Mutating a minibinder against an LprI-like protein from Massilia

The starting design is a helical minibinder of 93 residues that lays its first helix across the helices of its target, a lysozyme inhibitor LprI-like N-terminal domain-containing protein from Massilia sp. CF038. All structures and effects on binding here come from computational prediction, not from laboratory measurement.

Target sequence: MQVEKANSALVKGADNTRRPMLIAAHEAWRDYRMKQCGVELDLTRIQHSRNSENGTAAPSYERSCLIRLNDTRLIDLNALSKRS

Starting binder: MSEPREKVKFLLELLEEDVAFAKLVLKYRKDEKYEEKVKKGKKIIKILKKALEENPELYINFIDEFFANAGDPEAQIEVVEDLLKEVLKKINQ

Structure prediction before any mutation:
């Protein structure tokens, strides 16, 4: 939730020219996060189909991907906030 | 026991983030896609909060299927809509 709060603060504080750009950038990032974590999960599923004994590890890896990308985005949003 | 609860809590956080961003967009522009996301997302969040209260183990298979469809939001929505039907069926019994 911290990422969405940081983005919302940036968007609400922006002028009418910058605001659509900030919204579009965050839209693109949310789409990127979805696709990137989808790829990482797909690669994990391929490995798990070769190892039929380990069915429970894959779900924790997709959560780790989402958390990792959230942390990176929060750093970028905080940097944008300081530049204004 | 705590694993199913944590999975439901994590799913709730993701859905609440989706709805929060959709509401932010709608504050500044008309967008039928985001209007639909808010409408459906609110319904789904209500159900998952109820699942968290009652017994998250009843819903673990749906949650596992949801995360198995990472990268395919249409499939994830279908999984959650199926969960909605099952929860409503059990409440009405």
């Amino acid at each position: 939730m911290q990422v969405e709060k940081a983005n919302s603060a940036l968007v609400k504080g922006a002028d009418n020219t910058r605001r659509p750009m900030l919204i579009a950038a965050h839209e693109a990032w949310r789409d990127y996060r979805m696709k990137q974590c989808g790829v990482e999960l797909d690669l994990t599923r391929i490995q798990h189909s070769r190892n039929s004994e380990n069915g429970t590890a894959a779900p924790s890896y997709e959560r780790s991907c989402l958390i990792r990308l959230n942390d990176t985005r929060l750093i970028d949003l905080n940097a944008l906030s300081k530049r204004s | 026991m705590s694993e199913p609860r944590e999975k439901v809590k994590f799913l709730l956080e993701l859905l609440e983030e989706d709805v929060a961003f959709a509401k932010l967009v709608l504050k500044y522009r008309k967008d039928e896609k985001y209007e639909e996301k808010v409408k459906k997302g609110k319904k789904i969040i209500k159900i998952l909060k109820k699942a968290l209260e009652e017994n998250p183990e009843l819903y673990i298979n749906f949650i596992d299927e949801f995360f198995a469809n990472a990268g395919d939001p249409e499939a994830q929505i279908e999984v959650v809509e199926d969960l909605l039907k099952e929860v409503l069926k059990k409440i009405n019994q």

Along that first helix, F10 and L14 rest on target L66, E17 and D18 form salt bridges with target R33 and R30 respectively, F21 lies against target H26, E27 and R30, and L24 and Y28 meet around target V11. The third helix reaches target E62 and R45. Throughout, target residues are labelled as such, and all others belong to the binder.

Q: Could you check whether L11→F + K23→E + A68→E is predicted to give the target a stronger partner than the starting design? L11 and K23, in the first helix, have no lasting target contact, while the backbone of A68, in the third, hydrogen bonds to target R45.

A: Yes, a stronger partner is predicted, and this variant becomes the current lead. E68 keeps the backbone bond, and F11 and E23 stay out of the interface. A negative charge near target R45 may help, but the contacts do not explain the gain or single out one mutation.

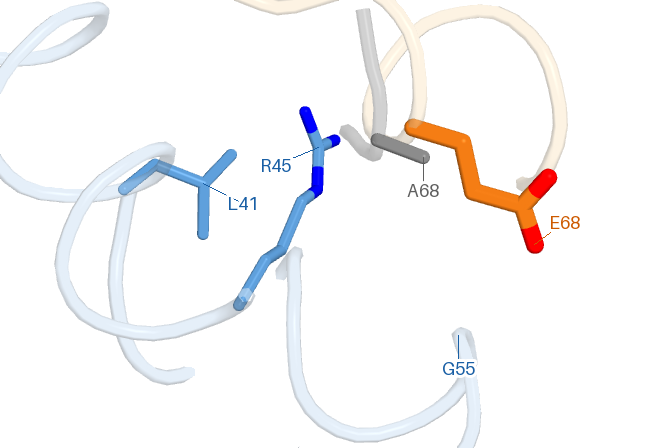
A68→E with target L41, R45 and G55, showing the old side chain in gray, the new one in orange and target residues in blue. Here and below, any dashes link polar atoms that lie close in one sampled model; the text follows the consensus of the predictions, so the two can differ.

Q: Does M1→V + L14→V + F67→W enhance modelled binding? The binder's M1 is free of the target, L14 touches target L66, and F67, in the third helix, leans on target P59 and E62.

A: No, predicted binding is essentially unaltered, and the lead stays. The shorter V14 only grazes target L66, while W67 keeps target E62 and a backbone bond to target R45. Either the lost packing matters little or the mutations offset each other.

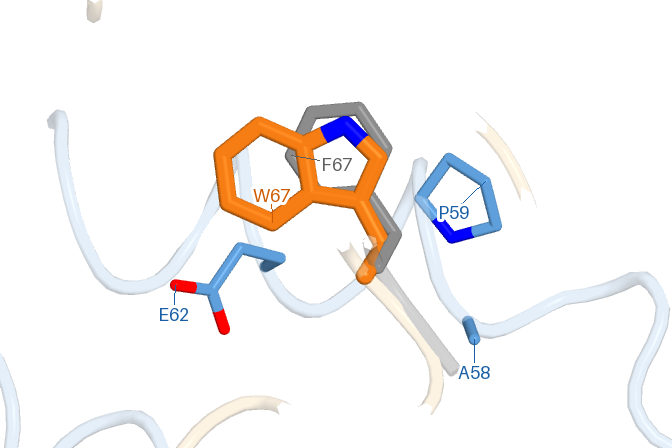
F67→W beside target A58, P59 and E62.

Q: Would the binder be predicted to bind better or worse after F10→Q + L24→E + F67→V? F10 covers target E62, R63 and L66, L24 meets target S8, V11 and K12, and F67 touches target P59 and E62.

A: Far worse, by the prediction. Q10 hardly reaches target R63, E24 hydrogen bonds to target S8 but leaves its other two partners, and V67 sits against target L41 and E62. Removing nonpolar surface at three sites probably costs more than the new polar contacts return, even with E68 now salt-bridged to target R45.

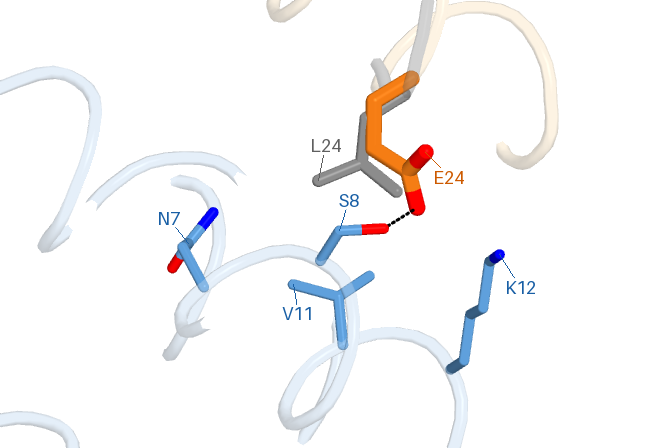
L24→E near target S8, V11 and K12.

Q: Is F10→L + F21→I + Q76→R predicted to give the target a stronger partner than the current lead? The two rings lie on the patches around target R63 and H26 respectively, and Q76, in the fourth helix, has no regular partner.

A: No, a much weaker one is expected. L10 just brushes target R63, R76 stays unengaged, and I21 touches target E4 and R30 but loses target H26 and E27. A branched isoleucine may be a poor substitute for the flat ring at 21, though its effect is not isolated.

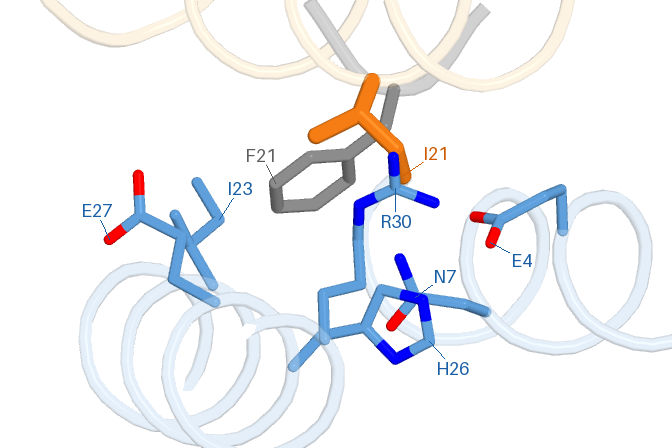
F21→I among target E4, H26, E27 and R30.

Q: Does R5→E enhance predicted binding? R5 sits early in the first helix, off the interface.

A: No, modelled binding is about the same, and the mutation is not kept. E5 also stays clear of the target. Its neighbour E6 gains a salt bridge to target R63, with no evident benefit.

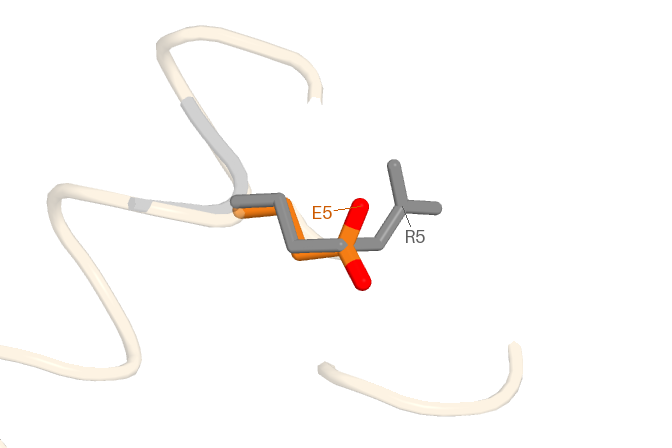
R5→E, with no target residue close enough to show.

Q: Would computed binding be better or worse after K7→Y + F10→M + R29→E? K7, in the first helix, touches target P59, F10 covers target E62, R63 and L66, and R29, in the following loop, forms a salt bridge with target E27.

A: Worse, the prediction suggests. Y7 and M10 keep the same partners, but E29 loses the salt bridge, the binder shifts, and Y28 comes off target I23. Placing an acid near target E27 may contribute, although the three effects cannot be separated.

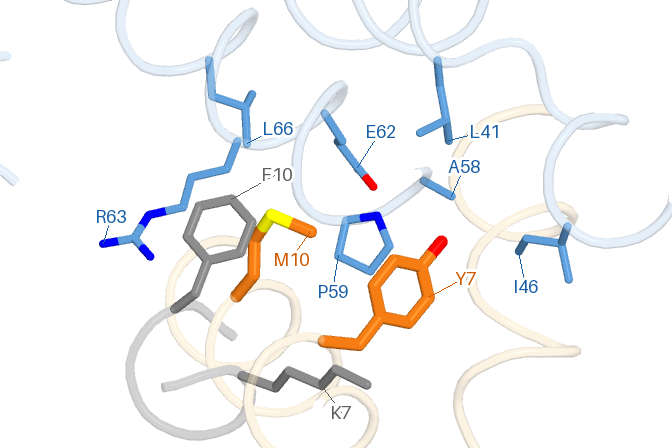
F10→M and K7→Y with target P59, E62, R63 and L66.

Q: Could you check whether F10→H alone is expected to make a stronger partner? It replaces the ring lying on target E62, R63 and L66.

A: No, the computed result is an equivalent one, so F10 stays. H10 rests on target R63 and hydrogen bonds to target E62, which may make up for losing the nonpolar contact with target L66.

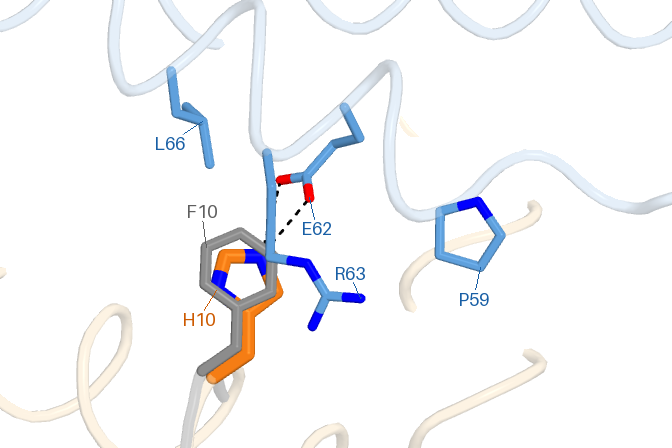
F10→H beside target P59, E62, R63 and L66.

Q: Does M1→I + Y28→K + E68→D enhance modelled binding? The binder's M1 has no stable contact, Y28 lies against target V11, R19 and I23, and E68 bonds through its backbone to target R45.

A: No, binding is predicted to be about level, and the lead is unchanged. K28 still reaches target R19 and I23 but brings a positive charge close to that arginine, and L24 loses some packing. D68 adds a salt bridge to target R45, so gains and losses may cancel.

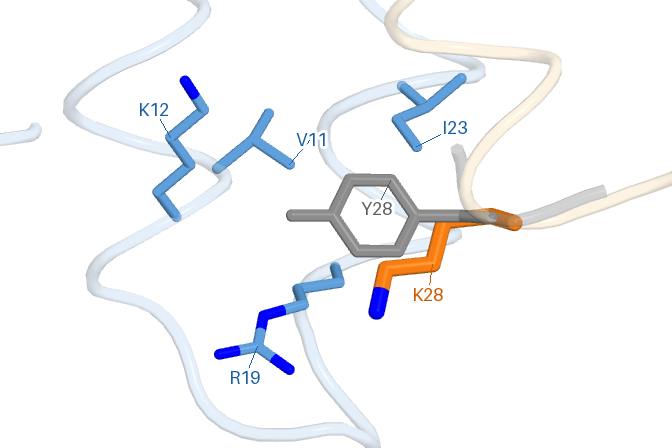
Y28→K near target V11, K12, R19 and I23.

Q: Would the binder be expected to do better or worse with K7→A + E17→W + L24→M? K7 touches target P59, and L24 meets target S8, V11 and K12. E17 lies against target M1 and E4, hydrogen bonds to the backbone of the former, and pairs with target R33.

A: Worse, as modelled, and the binder moves on the target. W17 lies on target M1, E4 and K5 without either polar link, M24 keeps only target V11, and A7 scarcely meets target R63. Bulk at 17 may not replace a well-placed carboxylate, but the thinner contacts at 7 and 24 could matter too.

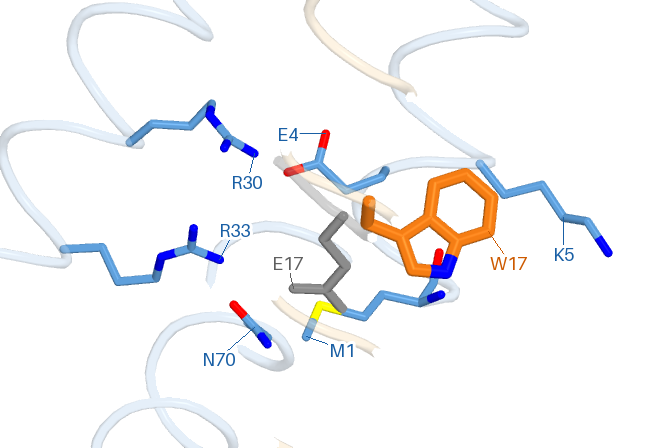
E17→W with target M1, E4, K5 and R33.

Q: Is R29→Q expected to give the target a stronger partner? R29 is the loop residue paired with target E27.

A: No, an equivalent one is predicted, and R29 is retained. Q29 only skims target P20 and I23, but the binder's K33 takes over the salt bridge to target E27, which may be why the mutation is tolerated.

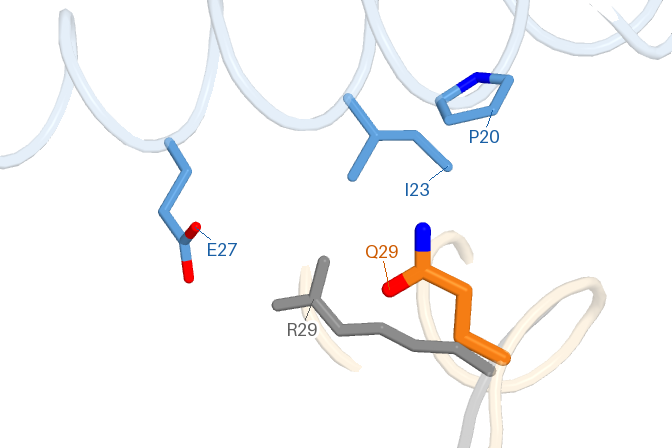
R29→Q near target P20, I23 and E27.

Q: Does F10→Q + E17→H + F21→N enhance computed binding? These first-helix residues engage the patches around target R63, M1 and H26 respectively.

A: No, it sharply reduces predicted binding. The binder shifts, Q10 finds no lasting partner, H17 touches target M1 and E4 without the hydrogen bond or salt bridge, and N21 keeps only target R30. The helix probably loses too many supports at once.

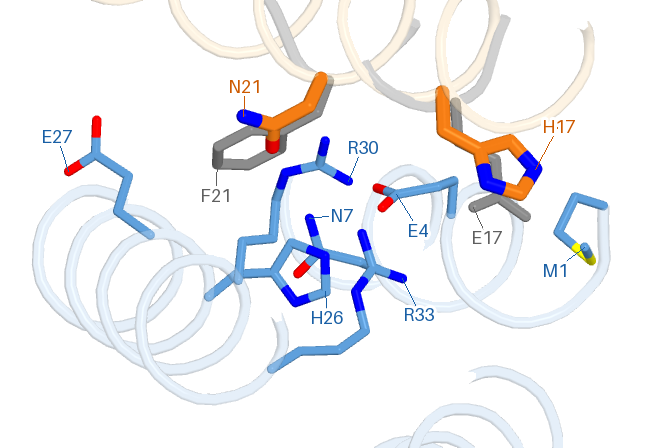
E17→H and F21→N among target M1, E4, H26, E27, R30 and R33.

Q: Would modelled binding be better or worse after F10→W + V25→I + P73→A? F10 covers target E62, R63 and L66, V25 in the first helix grazes target I23, and P73 in the fourth touches target M34.

A: Worse, according to the prediction. I25 makes fuller contact with target I23, but W10 loses target E62 and A73 leaves target M34. Tryptophan may fit awkwardly, or removing proline may alter the fourth helix; the contacts do not settle it.

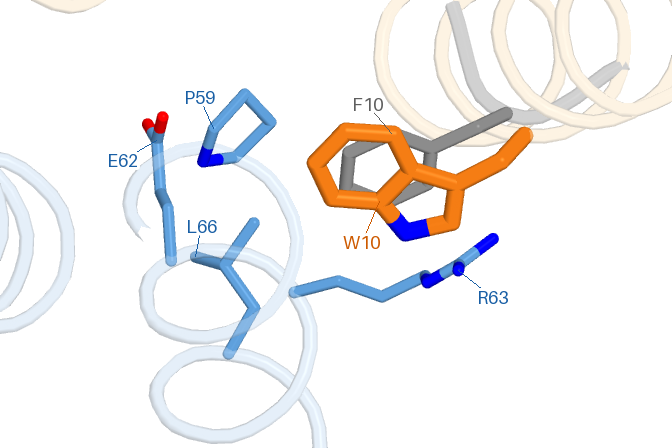
F10→W against target P59, E62, R63 and L66.

Q: Could you check whether F10→L by itself, replacing the ring on target E62, R63 and L66, is predicted to make a stronger partner?

A: No, it is expected to be equivalent, and the lead stands. L10 settles against target P59, E62 and R63, so an aromatic ring seems optional here. The large drop with F10→L + F21→I + Q76→R therefore probably came from the other mutations or from the combination.

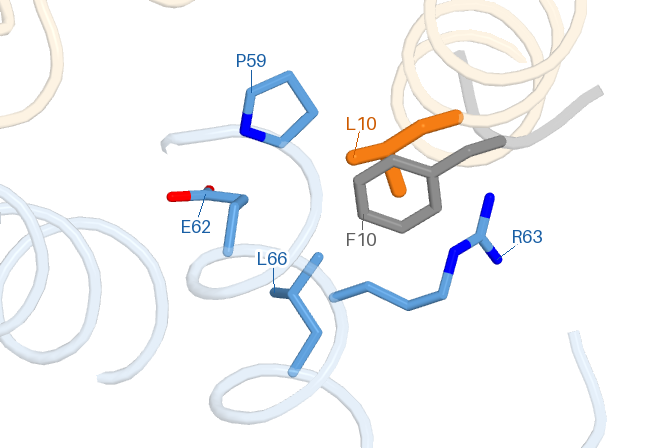
F10→L beside target P59, E62, R63 and L66.

Q: Does L14→F enhance modelled binding? L14, midway along the first helix, rests on target L66.

A: Yes, it enhances predicted binding, and this variant becomes the current lead. F14 keeps target L66, while F10 gains target I67 and F67 gains target R63 and L66. The larger ring plausibly knits the three phenylalanines into a better-packed cluster. The gain comes despite E17 losing its salt bridge to target R33 and P73 leaving target M34.

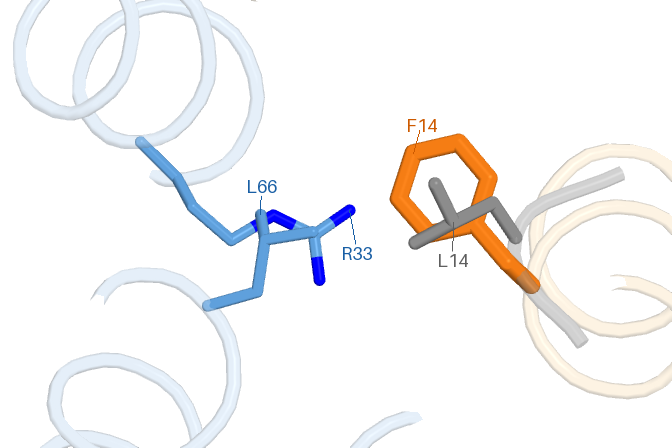
L14→F with target R33 and L66.

Q: Would the binder be expected to bind better or worse after D64→R? D64 is in the third helix and makes no consistent target contact.

A: Worse, the modelling indicates. R64 makes none either, but F67 loses target R63 as F14 picks up target M34. The effect looks indirect, perhaps because reversing the charge disturbs the nearby aromatic cluster.

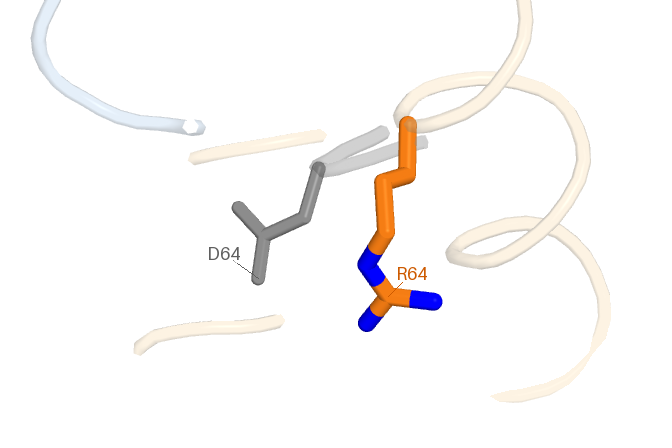
D64→R, with no target residue near enough to draw.

Q: Is K7→W expected to give the target a stronger partner? In the current lead, K7 lies against target R63.

A: No, a far weaker one is predicted. W7 touches both target P59 and R63, while F67 again loses target R63 and F14 gains target M34. The bulky ring may crowd F67, though these small changes do not account for so large a drop.

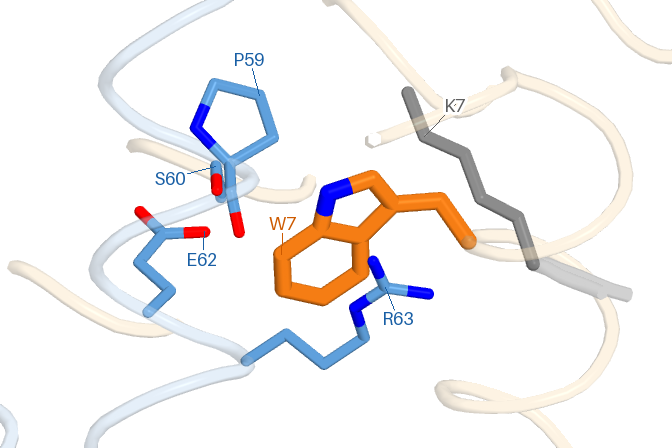
K7→W near target P59, S60, E62 and R63.

Q: Does D18→I + Y28→W + A70→Q enhance computed binding? D18 forms a salt bridge with target R30, Y28 covers target V11, R19 and I23, and A70, in a loop, touches target E62.

A: No, it greatly reduces predicted binding. The binder cannot be placed reliably, so its new contacts are unknown. Isoleucine cannot form the salt bridge, and the two larger side chains may not fit, but any of the three could be responsible.

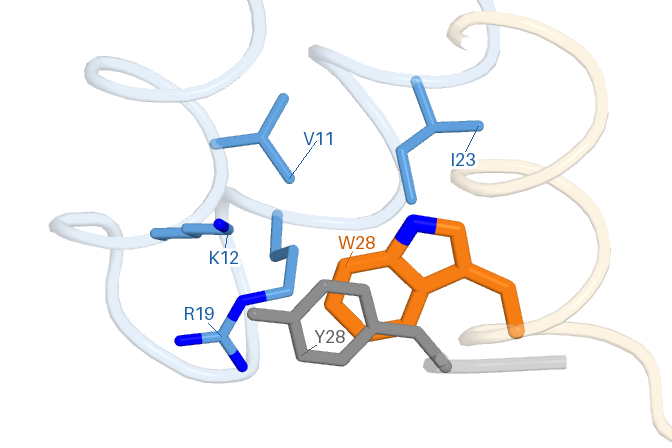
Y28→W, overlaid on the current lead's pose, with target V11, K12, R19 and I23.

The best design overall carries L11→F + L14→F + K23→E + A68→E. It is predicted to bind far better than the start, and its interface is modelled with confidence.

Final binder: MSEPREKVKFFLEFLEEDVAFAELVLKYRKDEKYEEKVKKGKKIIKILKKALEENPELYINFIDEFFENAGDPEAQIEVVEDLLKEVLKKINQ

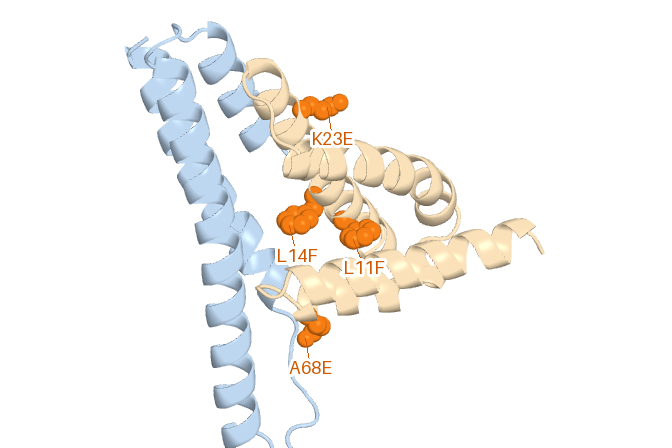
The final complex, with the target in pale blue, the binder in pale orange and the side chains changed from the start as orange spheres.

For this target, the predictions favor a nonpolar cluster over target R63 and L66, built from F10, F14 and F67. Phenylalanine at 14 is the one gain traced to a single mutation, while position 10 also accepts leucine or histidine. Further along the first helix, the favored design has an aromatic ring at 21 against target H26, E27 and R30, and leucine at 24 and tyrosine at 28 around target V11, though these positions were only changed in combinations.

Polar links complete the modelled interface: an acid at 17 for the backbone of target M1, another at 18 for target R30, a positive side chain at or near 29 and the hydrogen-bonding Y34 for target E27, and the backbone at 68 for target R45. The predictions argue against tryptophan at 7, arginine at 64, and stripping several packing residues or polar links from the first helix at once.